Edits to an antibody Fv against a Hymenobacter response regulator receiver protein

The target is a response regulator receiver protein from Hymenobacter: MLLEDIVTPRLLTCAIIDDDEINRLTLQHCIGLTSSLHLIASLKGGVEGLNFFSLGRRVDVLFLDVEMPDLNGIEMIRLVPEPPEVIFTTAYESFGMEAYELNIADYLVKPFSYGRFQQAVQRAAERLHPALPVKLDLRQ

The starting Fv, with VH and VL each numbered sequentially: VH: QVQLVQSGAEVKKPGASVKVSCKAFGYTFTNHNIHWVRQAPGQGLEWVGWIFPQQGATNYAQKFQGRVTMTRDTSISTAYMELSRLRSDDTAVYYCARRIGNKYGLDIWGQGTMVTVSS VL: DIQMTQSPSSVSASVGDRVTIACRASESVYDSLNWYQQRPGKAPQLLIYAAYYLASGVPSRFSGSGSGTDFTLTINSLQPEDFATYYCQQDVRDPLTFGGGTKLEIK

Here is the predicted structure of the unmutated complex.
């Protein structure tokens, strides 16, 4: 293994959509601690979120609150034509069949630790880039 | 297996309209945007817009706003691009291309449809 | 709109050579930069996505580097099938924009 084959630092862009200011600030803090993430937008609700994506803006990872009064997170993401990798945030431990059908990267049950946050980000990153540029061909 | 097959070449007069089709095979048509990109002879690539087949939502480059309409028929997995009030500088090959939602680029392209606008 | 500038506009090279092609964005596109190969008379094909990752079936002699505003496509040990036009493209936001292209010709 050559040292030059070790992963080049990748900067993943992200956005937050959550109607609760404290939740947004918590996520902003976690993102700020995470050198692989760069925050593009922190939005207050599902309608604002849908507008952001409808203008053709793109991010790699979306932290999306499920329970928002204007347009809930499940409803919102179904309307986004080129969705990012989604990490739902929720007060509930499970979503049932709806979350499964959306094929999301992970979900974070509030309150969550920074370690659990890092795990969710890693899962989203792996889904974005499942094939690496360096590959050994071990023909057997 | 996964492919996009476009309608044949068109010759049009200025002021006319053209409608190009793009039929999808080998994947779930409604899950992914179809982008349209054109290339004038000897020139580079120019983005026209996209359609999301599930709900029919669209976004168009400003240059084409008011002249382009993108539609689809999900029952036959086909996207359409109609360009009206044609001018000679609309002469180009028009491509459809699929984009998978995340940062994967335009991964599958149709073969292109030549549209020639001449008097 | 984000403007993409490629250089050089053309390059002549021989089979076996190493070639680099540059792409500059008018503002940061982070890692949201794709490369396409277009052979004469054919549709473009995705070569590299997210600045670094080879599309399915693309040989390892192709590589991408850079982030932010400055990006490079490198082709090691050119093969006859690599003589084509190469385009960079940002997909941070609409409108999607392409570089002007770099034509790679046989010497």
């Amino acid at each position: 293994m050559l040292l030059e084959d070790i992963v080049t630092p990748r900067l993943l862009t992200c956005a937050i959509i959550d109607d609760d200011e404290i939740n947004r600030l918590t996520l902003q803090h976690c993102i700020g601690l995470t050198s692989s993430l760069h925050l593009i937008a922190s939005l207050k609700g599902g309608v604002e979120g849908l507008n952001f994506f409808s203008l053709g803006r793109r991010v790699d990872v979306l932290f999306l609150d499920v329970e928002m009064p204007d347009l809930n997170g499940i409803e919102m993401i179904r309307l986004v034509p080129e969705p990012p990798e989604v990490i739902f945030t929720t007060a509930y431990e499970s979503f049932g069949m709806e979350a499964y059908e959306l094929n999301i990267a992970d979900y974070l049950v509030k309150p969550f630790s920074y370690g659990r946050f890092q795990q969710a980000v890693q899962r989203a990153a792996e889904r974005l880039h499942p094939a690496l540029p360096v590959k050994l061909d071990l023909r057997q | 297996q996964v492919q996009l097959v476009q309608s044949g070449a068109e010759v049009k007069k200025p002021g006319a309209s053209v409608k190009v089709s793009c039929k999808a095979f080998g994947y779930t048509f409604t899950n992914h945007n179809i982008h349209w990109v054109r290339q004038a002879p000897g020139q580079g690539l120019e983005w026209v817009g996209w359609i999301f087949p599930q709900q029919g939502a669209t976004n168009y480059a400003q240059k084409f706003q008011g002249r382009v309409t993108m539609t689809r028929d999900t029952s036959i997995s086909t996207a359409y691009m109609e360009l009206s009030r044609l001018r000679s500088d609309d002469t180009a090959v028009y491509y459809c291309a699929r984009r998978i939602g995340n940062k994967y680029g335009l991964d599958i392209w149709g073969q292109g449809t030549m549209v020639t606008v001449s008097s | 709109d984000i403007q993409m500038t490629q250089s050089p506009s053309s390059v002549s090279a021989s089979v076996g050579d190493r070639v680099t092609i540059a792409c500059r964005a008018s503002e940061s596109v982070y890692d949201s930069l794709n490369w396409y190969q277009q052979r004469p008379g054919k549709a473009p094909q995705l070569l590299i996505y997210a600045a670094y990752y080879l599309a399915s079936g693309v040989p390892s002699r192709f590589s991408g580097s850079g982030s932010g505003t400055d990006f490079t496509l490198t082709i090691n040990s050119l093969q006859p099938e690599d003589f084509a036009t190469y385009y960079c493209q940002q997909d941070v936001r609409d409108p999607l924009t392409f570089g002007g292209g770099t034509k790679l010709e046989i010497k």

Every structure and every effect on binding here is a computed prediction, not a measurement.

1. The mutant VH F52I + VL D31Y is expected to be a weaker binder than the start, which remains the current lead. VH Phe52 rests against target Pro81, and VL Asp31 hydrogen bonds to the backbone of target Leu11. The mutant cannot be placed reliably, so the cause could be the lost ring, the bulky replacement for aspartate, or both.

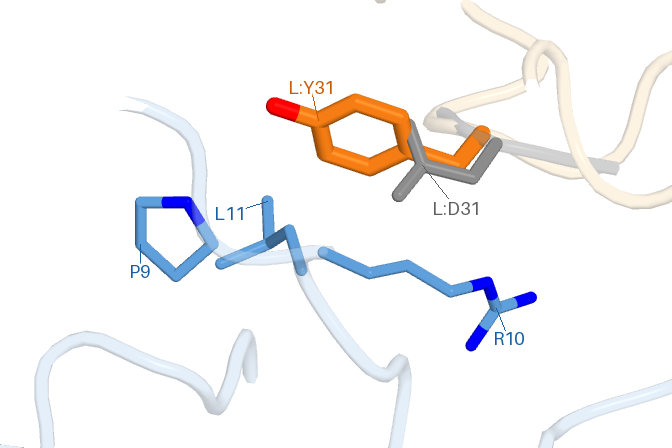
VL D31Y beside target Pro9, Arg10 and Leu11, with the old side chain gray, the new one orange and target residues blue. Each close-up shows one of several predicted models, with close polar atoms joined by dashes; the discussion ignores those that don't recur across predictions.

2. VH N102H + VL Y30F is also expected to be a weaker binder and is dropped. In the current lead, VH Asn102 touches target Pro84, while VL Tyr30 lies across target Thr13, His38 and Ile40. One edit adds bulk and the other removes a hydroxyl, but their effects cannot be separated, and the new contacts are uncertain.

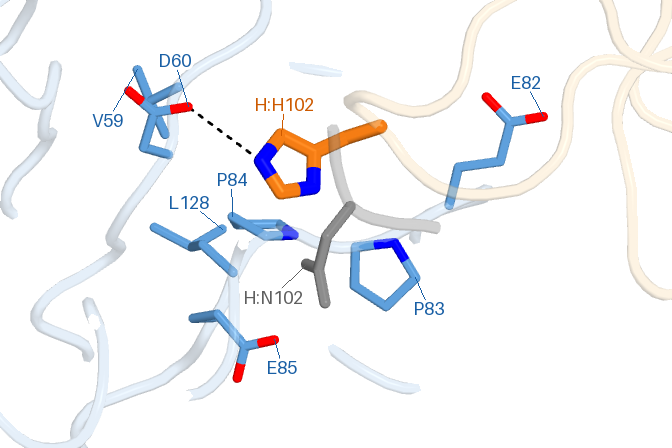
VH N102H among target residues including Val59, Asp60 and Pro84.

3. With VH N102Q alone, a weaker binder is again expected, so asparagine stays. Glutamine keeps the amide but adds a methylene. The space beside target Pro84 may suit only a short side chain, though the mutant has no dependable placement to confirm this.

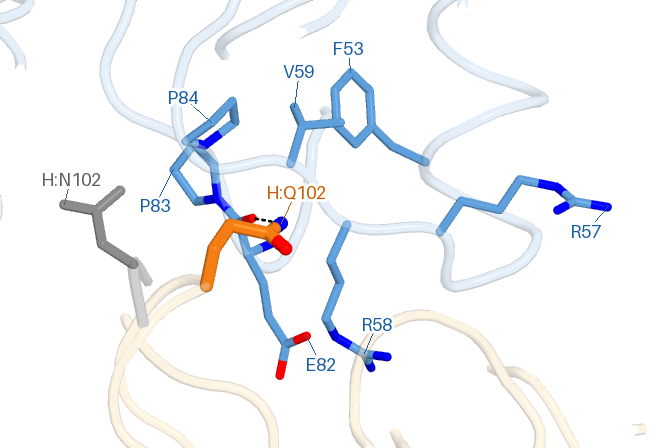
VH N102Q near target Arg58, Val59, Glu82 and Pro84.

4. VL D94K is expected to be a far weaker binder and is set aside. In CDR-L3, VL Asp94 forms a salt bridge with target Arg58 and sits against target Gly56, their backbones hydrogen bonded. The mutant's position is unresolved, but reversing the charge probably turns attraction to the arginine into repulsion.

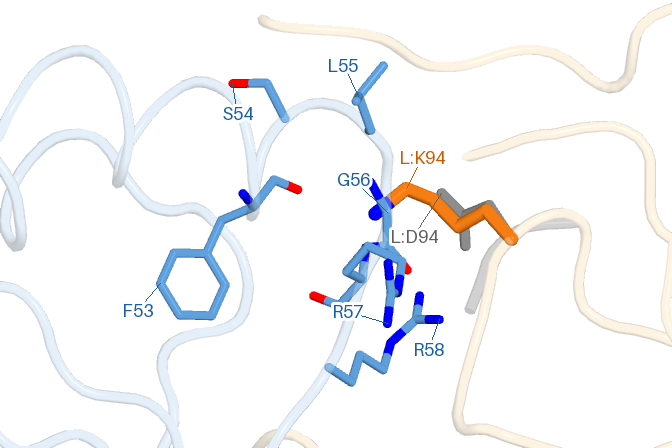
VL D94K, laid onto the current lead's pose, near target Gly56, Arg57 and Arg58.

5. VL Y30V gives what is expected to be a weaker binder, and the current lead stands. The tyrosine in CDR-L1 spans target Thr13, His38 and Ile40. A short, branched valine presumably cannot cover that surface, although its own contacts cannot be read with confidence.

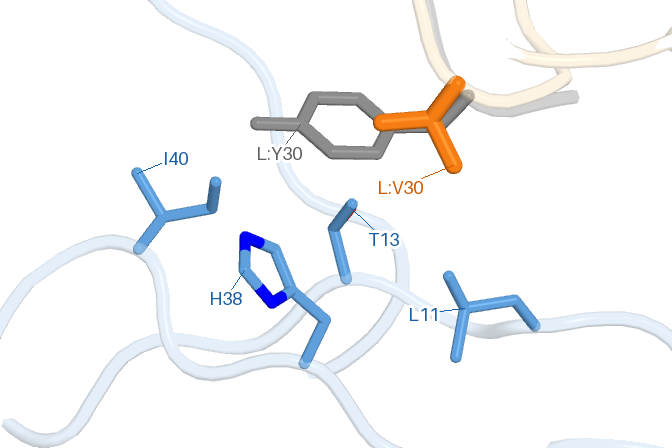
VL Y30V facing target Leu11, Thr13, His38 and Ile40.

6. VH N33L is expected to bind about as well as the current lead and is not kept. In CDR-H1, leucine still touches target Glu82 but cannot make asparagine's hydrogen bond to it. Also lost are hydrogen bonds from VH His35 to that glutamate and from VH Tyr104 to the target Arg127 backbone, along with VH Asn102's contact with target Pro84. These interactions seem either dispensable or offset by leucine's packing.

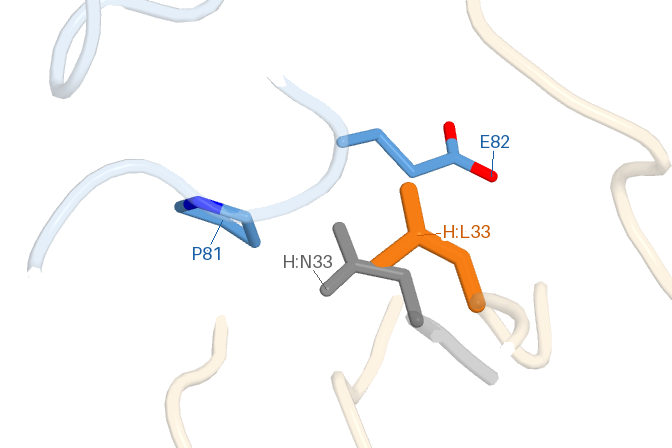
VH N33L next to target Pro81 and Glu82.

7. A far weaker binder is expected from VH K103Y + VL R93G, and neither edit is retained. VH Lys103 forms a salt bridge with target Asp60, and VL Arg93 lies against target Arg57. Tyrosine gives up the charge, while glycine removes a side chain and may loosen CDR-L3. Either could matter, and the mutant has no trustworthy bound structure.

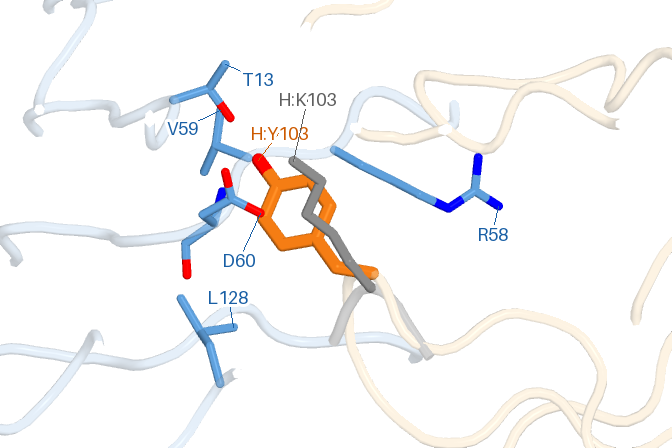
VH K103Y, laid onto the current lead's pose, near target Thr13, Val59 and Asp60.

8. VH N59H is expected to be a stronger binder and becomes the current lead. The asparagine in CDR-H2 only grazes target Ser54, Leu55 and Gly56, whereas histidine settles against Leu55. Its flat ring plausibly offers the leucine more surface, outweighing VH Tyr104's loss of a hydrogen bond to the target Arg127 backbone and of packing against target Leu128.

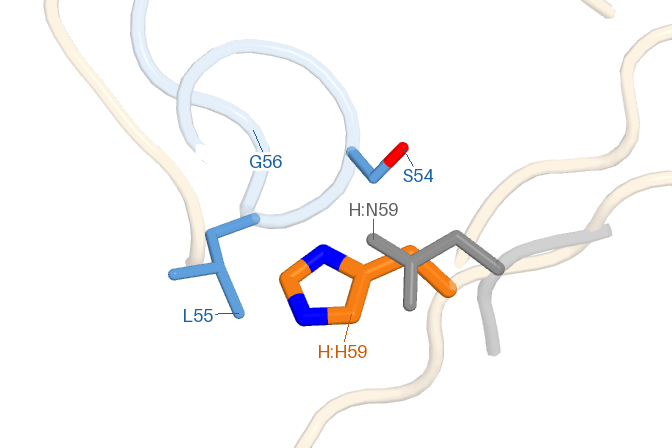
VH N59H alongside target Ser54, Leu55 and Gly56.

9. Adding VH I100L is expected to make a stronger binder still, and the edit is carried forward. Isoleucine only brushes target Glu82, and leucine makes no consistent target contact. Nearby, however, VH Lys103 gains a hydrogen bond to target Thr13 and contact with target Val59. The benefit may be indirect, with the change in side-chain branching letting CDR-H3 sit differently.

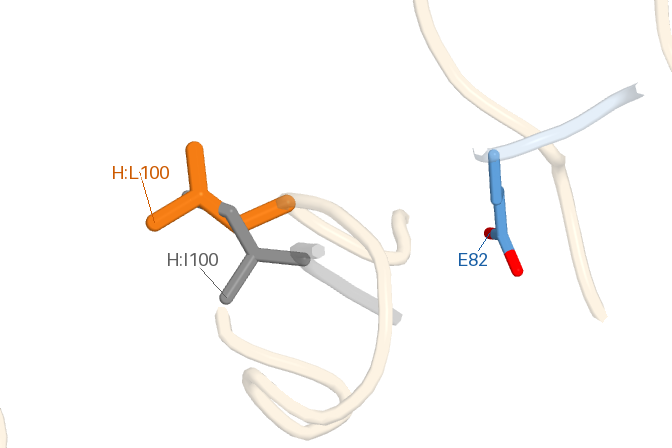
VH I100L near target Glu82.

10. VH R99Y is expected to be a far weaker binder, so arginine stays. VH Arg99 in CDR-H3 contacts target Arg58 and Glu82, forming a salt bridge with the latter. Tyrosine removes the like charge beside target Arg58 but also forfeits the bridge, and the mutant finds no reliable position. The attraction appears to be worth more than the repulsion costs.

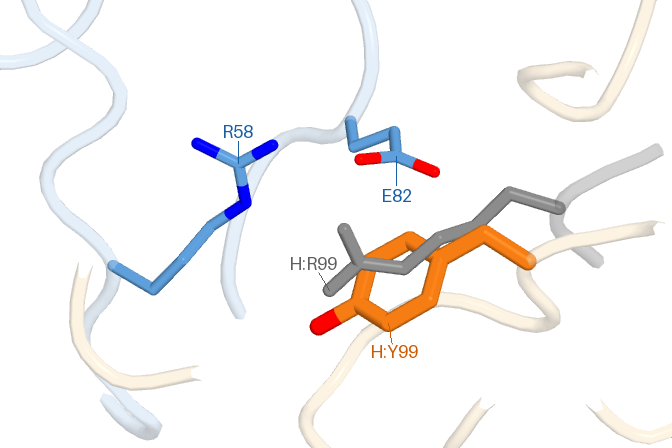
VH R99Y with target Arg58 and Glu82.

11. The mutant VH Y104F + VL D94N is expected to be a much weaker binder and is discarded. Phenylalanine lacks the hydroxyl available to VH Tyr104, which hydrogen bonds to the target Leu128 backbone. Asparagine cannot reproduce VL Asp94's salt bridge with target Arg58. The result echoes VL D94K, but with paired edits and an uncertain structure, neither can be singled out.

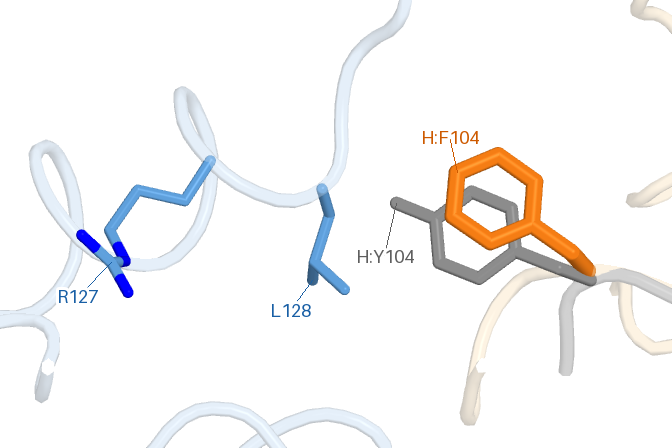
VH Y104F, laid onto the current lead's pose, beside target Arg127 and Leu128.

12. VL V92Q + VL R93I is expected to be a stronger binder, and both edits join the current lead. VL Gln92 keeps valine's backbone hydrogen bond with target Arg58 and adds a side-chain bond to that residue's backbone. VL Ile93 preserves contact with target Arg57 without setting a positive charge against it. Elsewhere, the VL Asp91 backbone gains a hydrogen bond to target Arg58, while VH Lys103 loses contact with target Val59. Added bonding and reduced repulsion are both plausible, so the credit belongs to the pair.

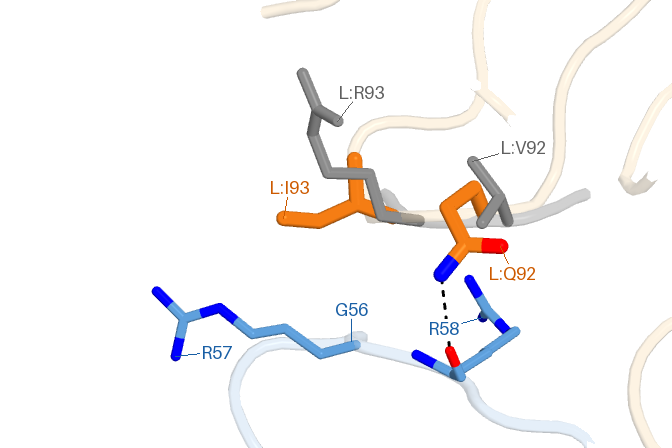
VL V92Q + VL R93I along target Gly56, Arg57 and Arg58.

13. Little change in binding is expected from VH F52Y, and the current lead keeps phenylalanine. Both rings lie against target Pro81, a common pairing of aromatic and proline rings. The added hydroxyl finds no evident partner, suggesting that the ring is what this CDR-H2 position contributes.

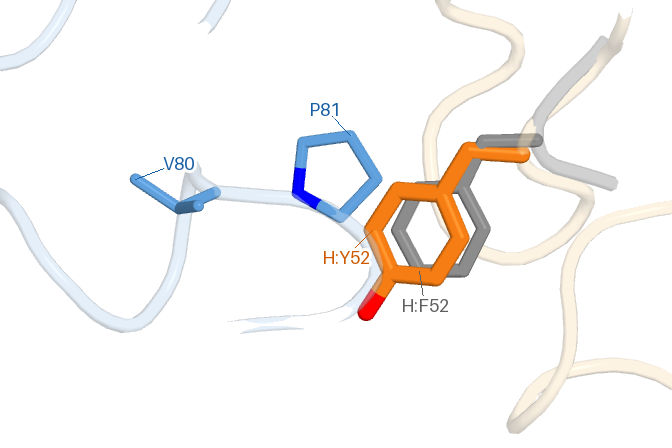
VH F52Y beside target Val80 and Pro81.

14. VL Y30N is expected to be a far weaker binder and is not adopted. Asparagine still reaches target Thr13 but loses tyrosine's contacts with target His38 and Ile40. Together with VL Y30V, this suggests that the patch calls for a broad side chain, since neither the small polar nor the small nonpolar substitute serves.

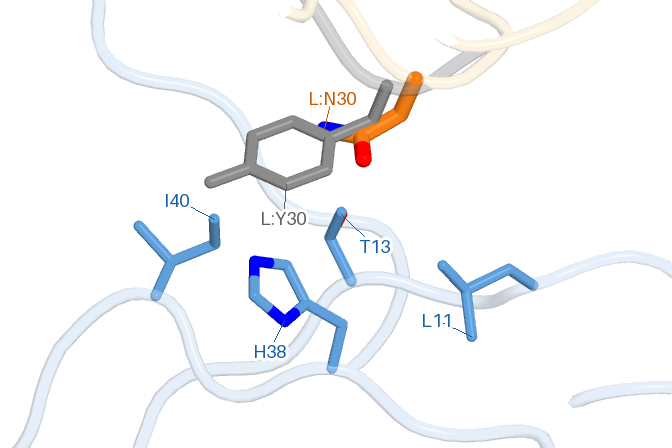
VL Y30N facing target Leu11, Thr13, His38 and Ile40.

15. With VL Y52D, the mutant is expected to be a stronger binder and takes over as the current lead. The tyrosine in CDR-L2 has no lasting target contact, whereas aspartate forms a salt bridge with target Arg10. VL Ala50 also gains a backbone hydrogen bond to that arginine and contact with target His129. The complementary charge probably helps seat the loop.

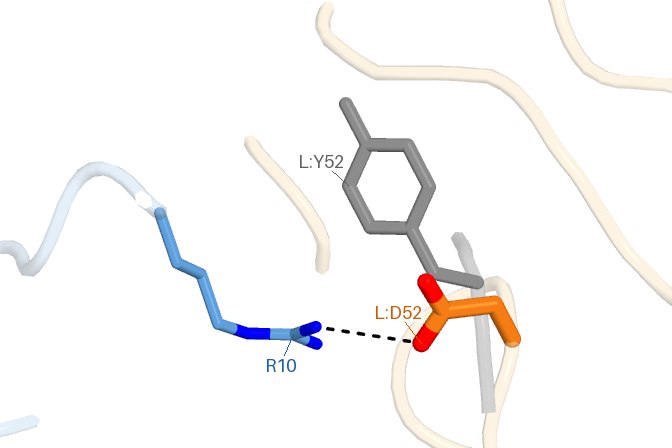
VL Y52D near target Arg10.

The best design overall carries VH N59H + I100L and VL Y52D + V92Q + R93I. Its interface is confidently predicted, and it is expected to be a far stronger binder than the start.

Its sequence: VH: QVQLVQSGAEVKKPGASVKVSCKAFGYTFTNHNIHWVRQAPGQGLEWVGWIFPQQGATHYAQKFQGRVTMTRDTSISTAYMELSRLRSDDTAVYYCARRLGNKYGLDIWGQGTMVTVSS VL: DIQMTQSPSSVSASVGDRVTIACRASESVYDSLNWYQQRPGKAPQLLIYAADYLASGVPSRFSGSGSGTDFTLTINSLQPEDFATYYCQQDQIDPLTFGGGTKLEIK

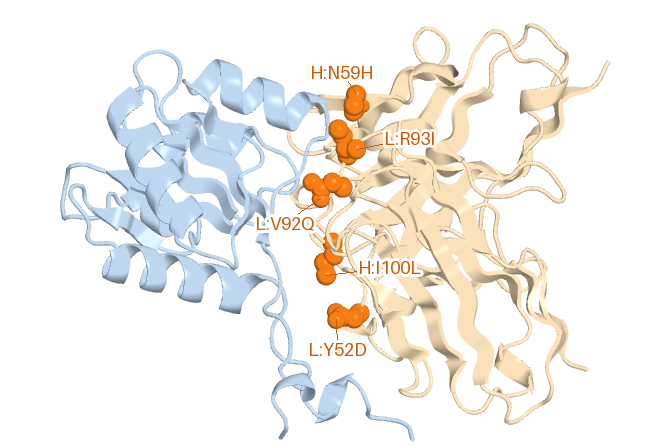
The whole final complex, with the target pale blue, the binder pale orange and side chains that differ from the start as orange spheres.

Against this target, the predictions favor charges matched to their local partners. That means aspartate at VL 94 for target Arg58, aspartate at VL 52 for target Arg10, and arginine at VH 99 for target Glu82. In the final model, VH Lys103 also pairs with target Asp60 and VL Asp31 with target Arg10, although neither was edited alone.

They also favor rings for packing: tyrosine at VL 30 across target Thr13, His38 and Ile40, histidine at VH 59 against target Leu55, and phenylalanine or tyrosine at VH 52, which shares target Pro81 with VH Trp50. VL Gln92 and Ile93 are preferred as a pair along target Arg57 and Arg58. Leucine is preferred at VH 100, perhaps for loop shape, while VH 33 accepts asparagine or leucine.

The changes to avoid, on these predictions, are shrinking VL Tyr30, lengthening VH Asn102, and removing or reversing the charges that form salt bridges, above all at VH Arg99 and VL Asp94.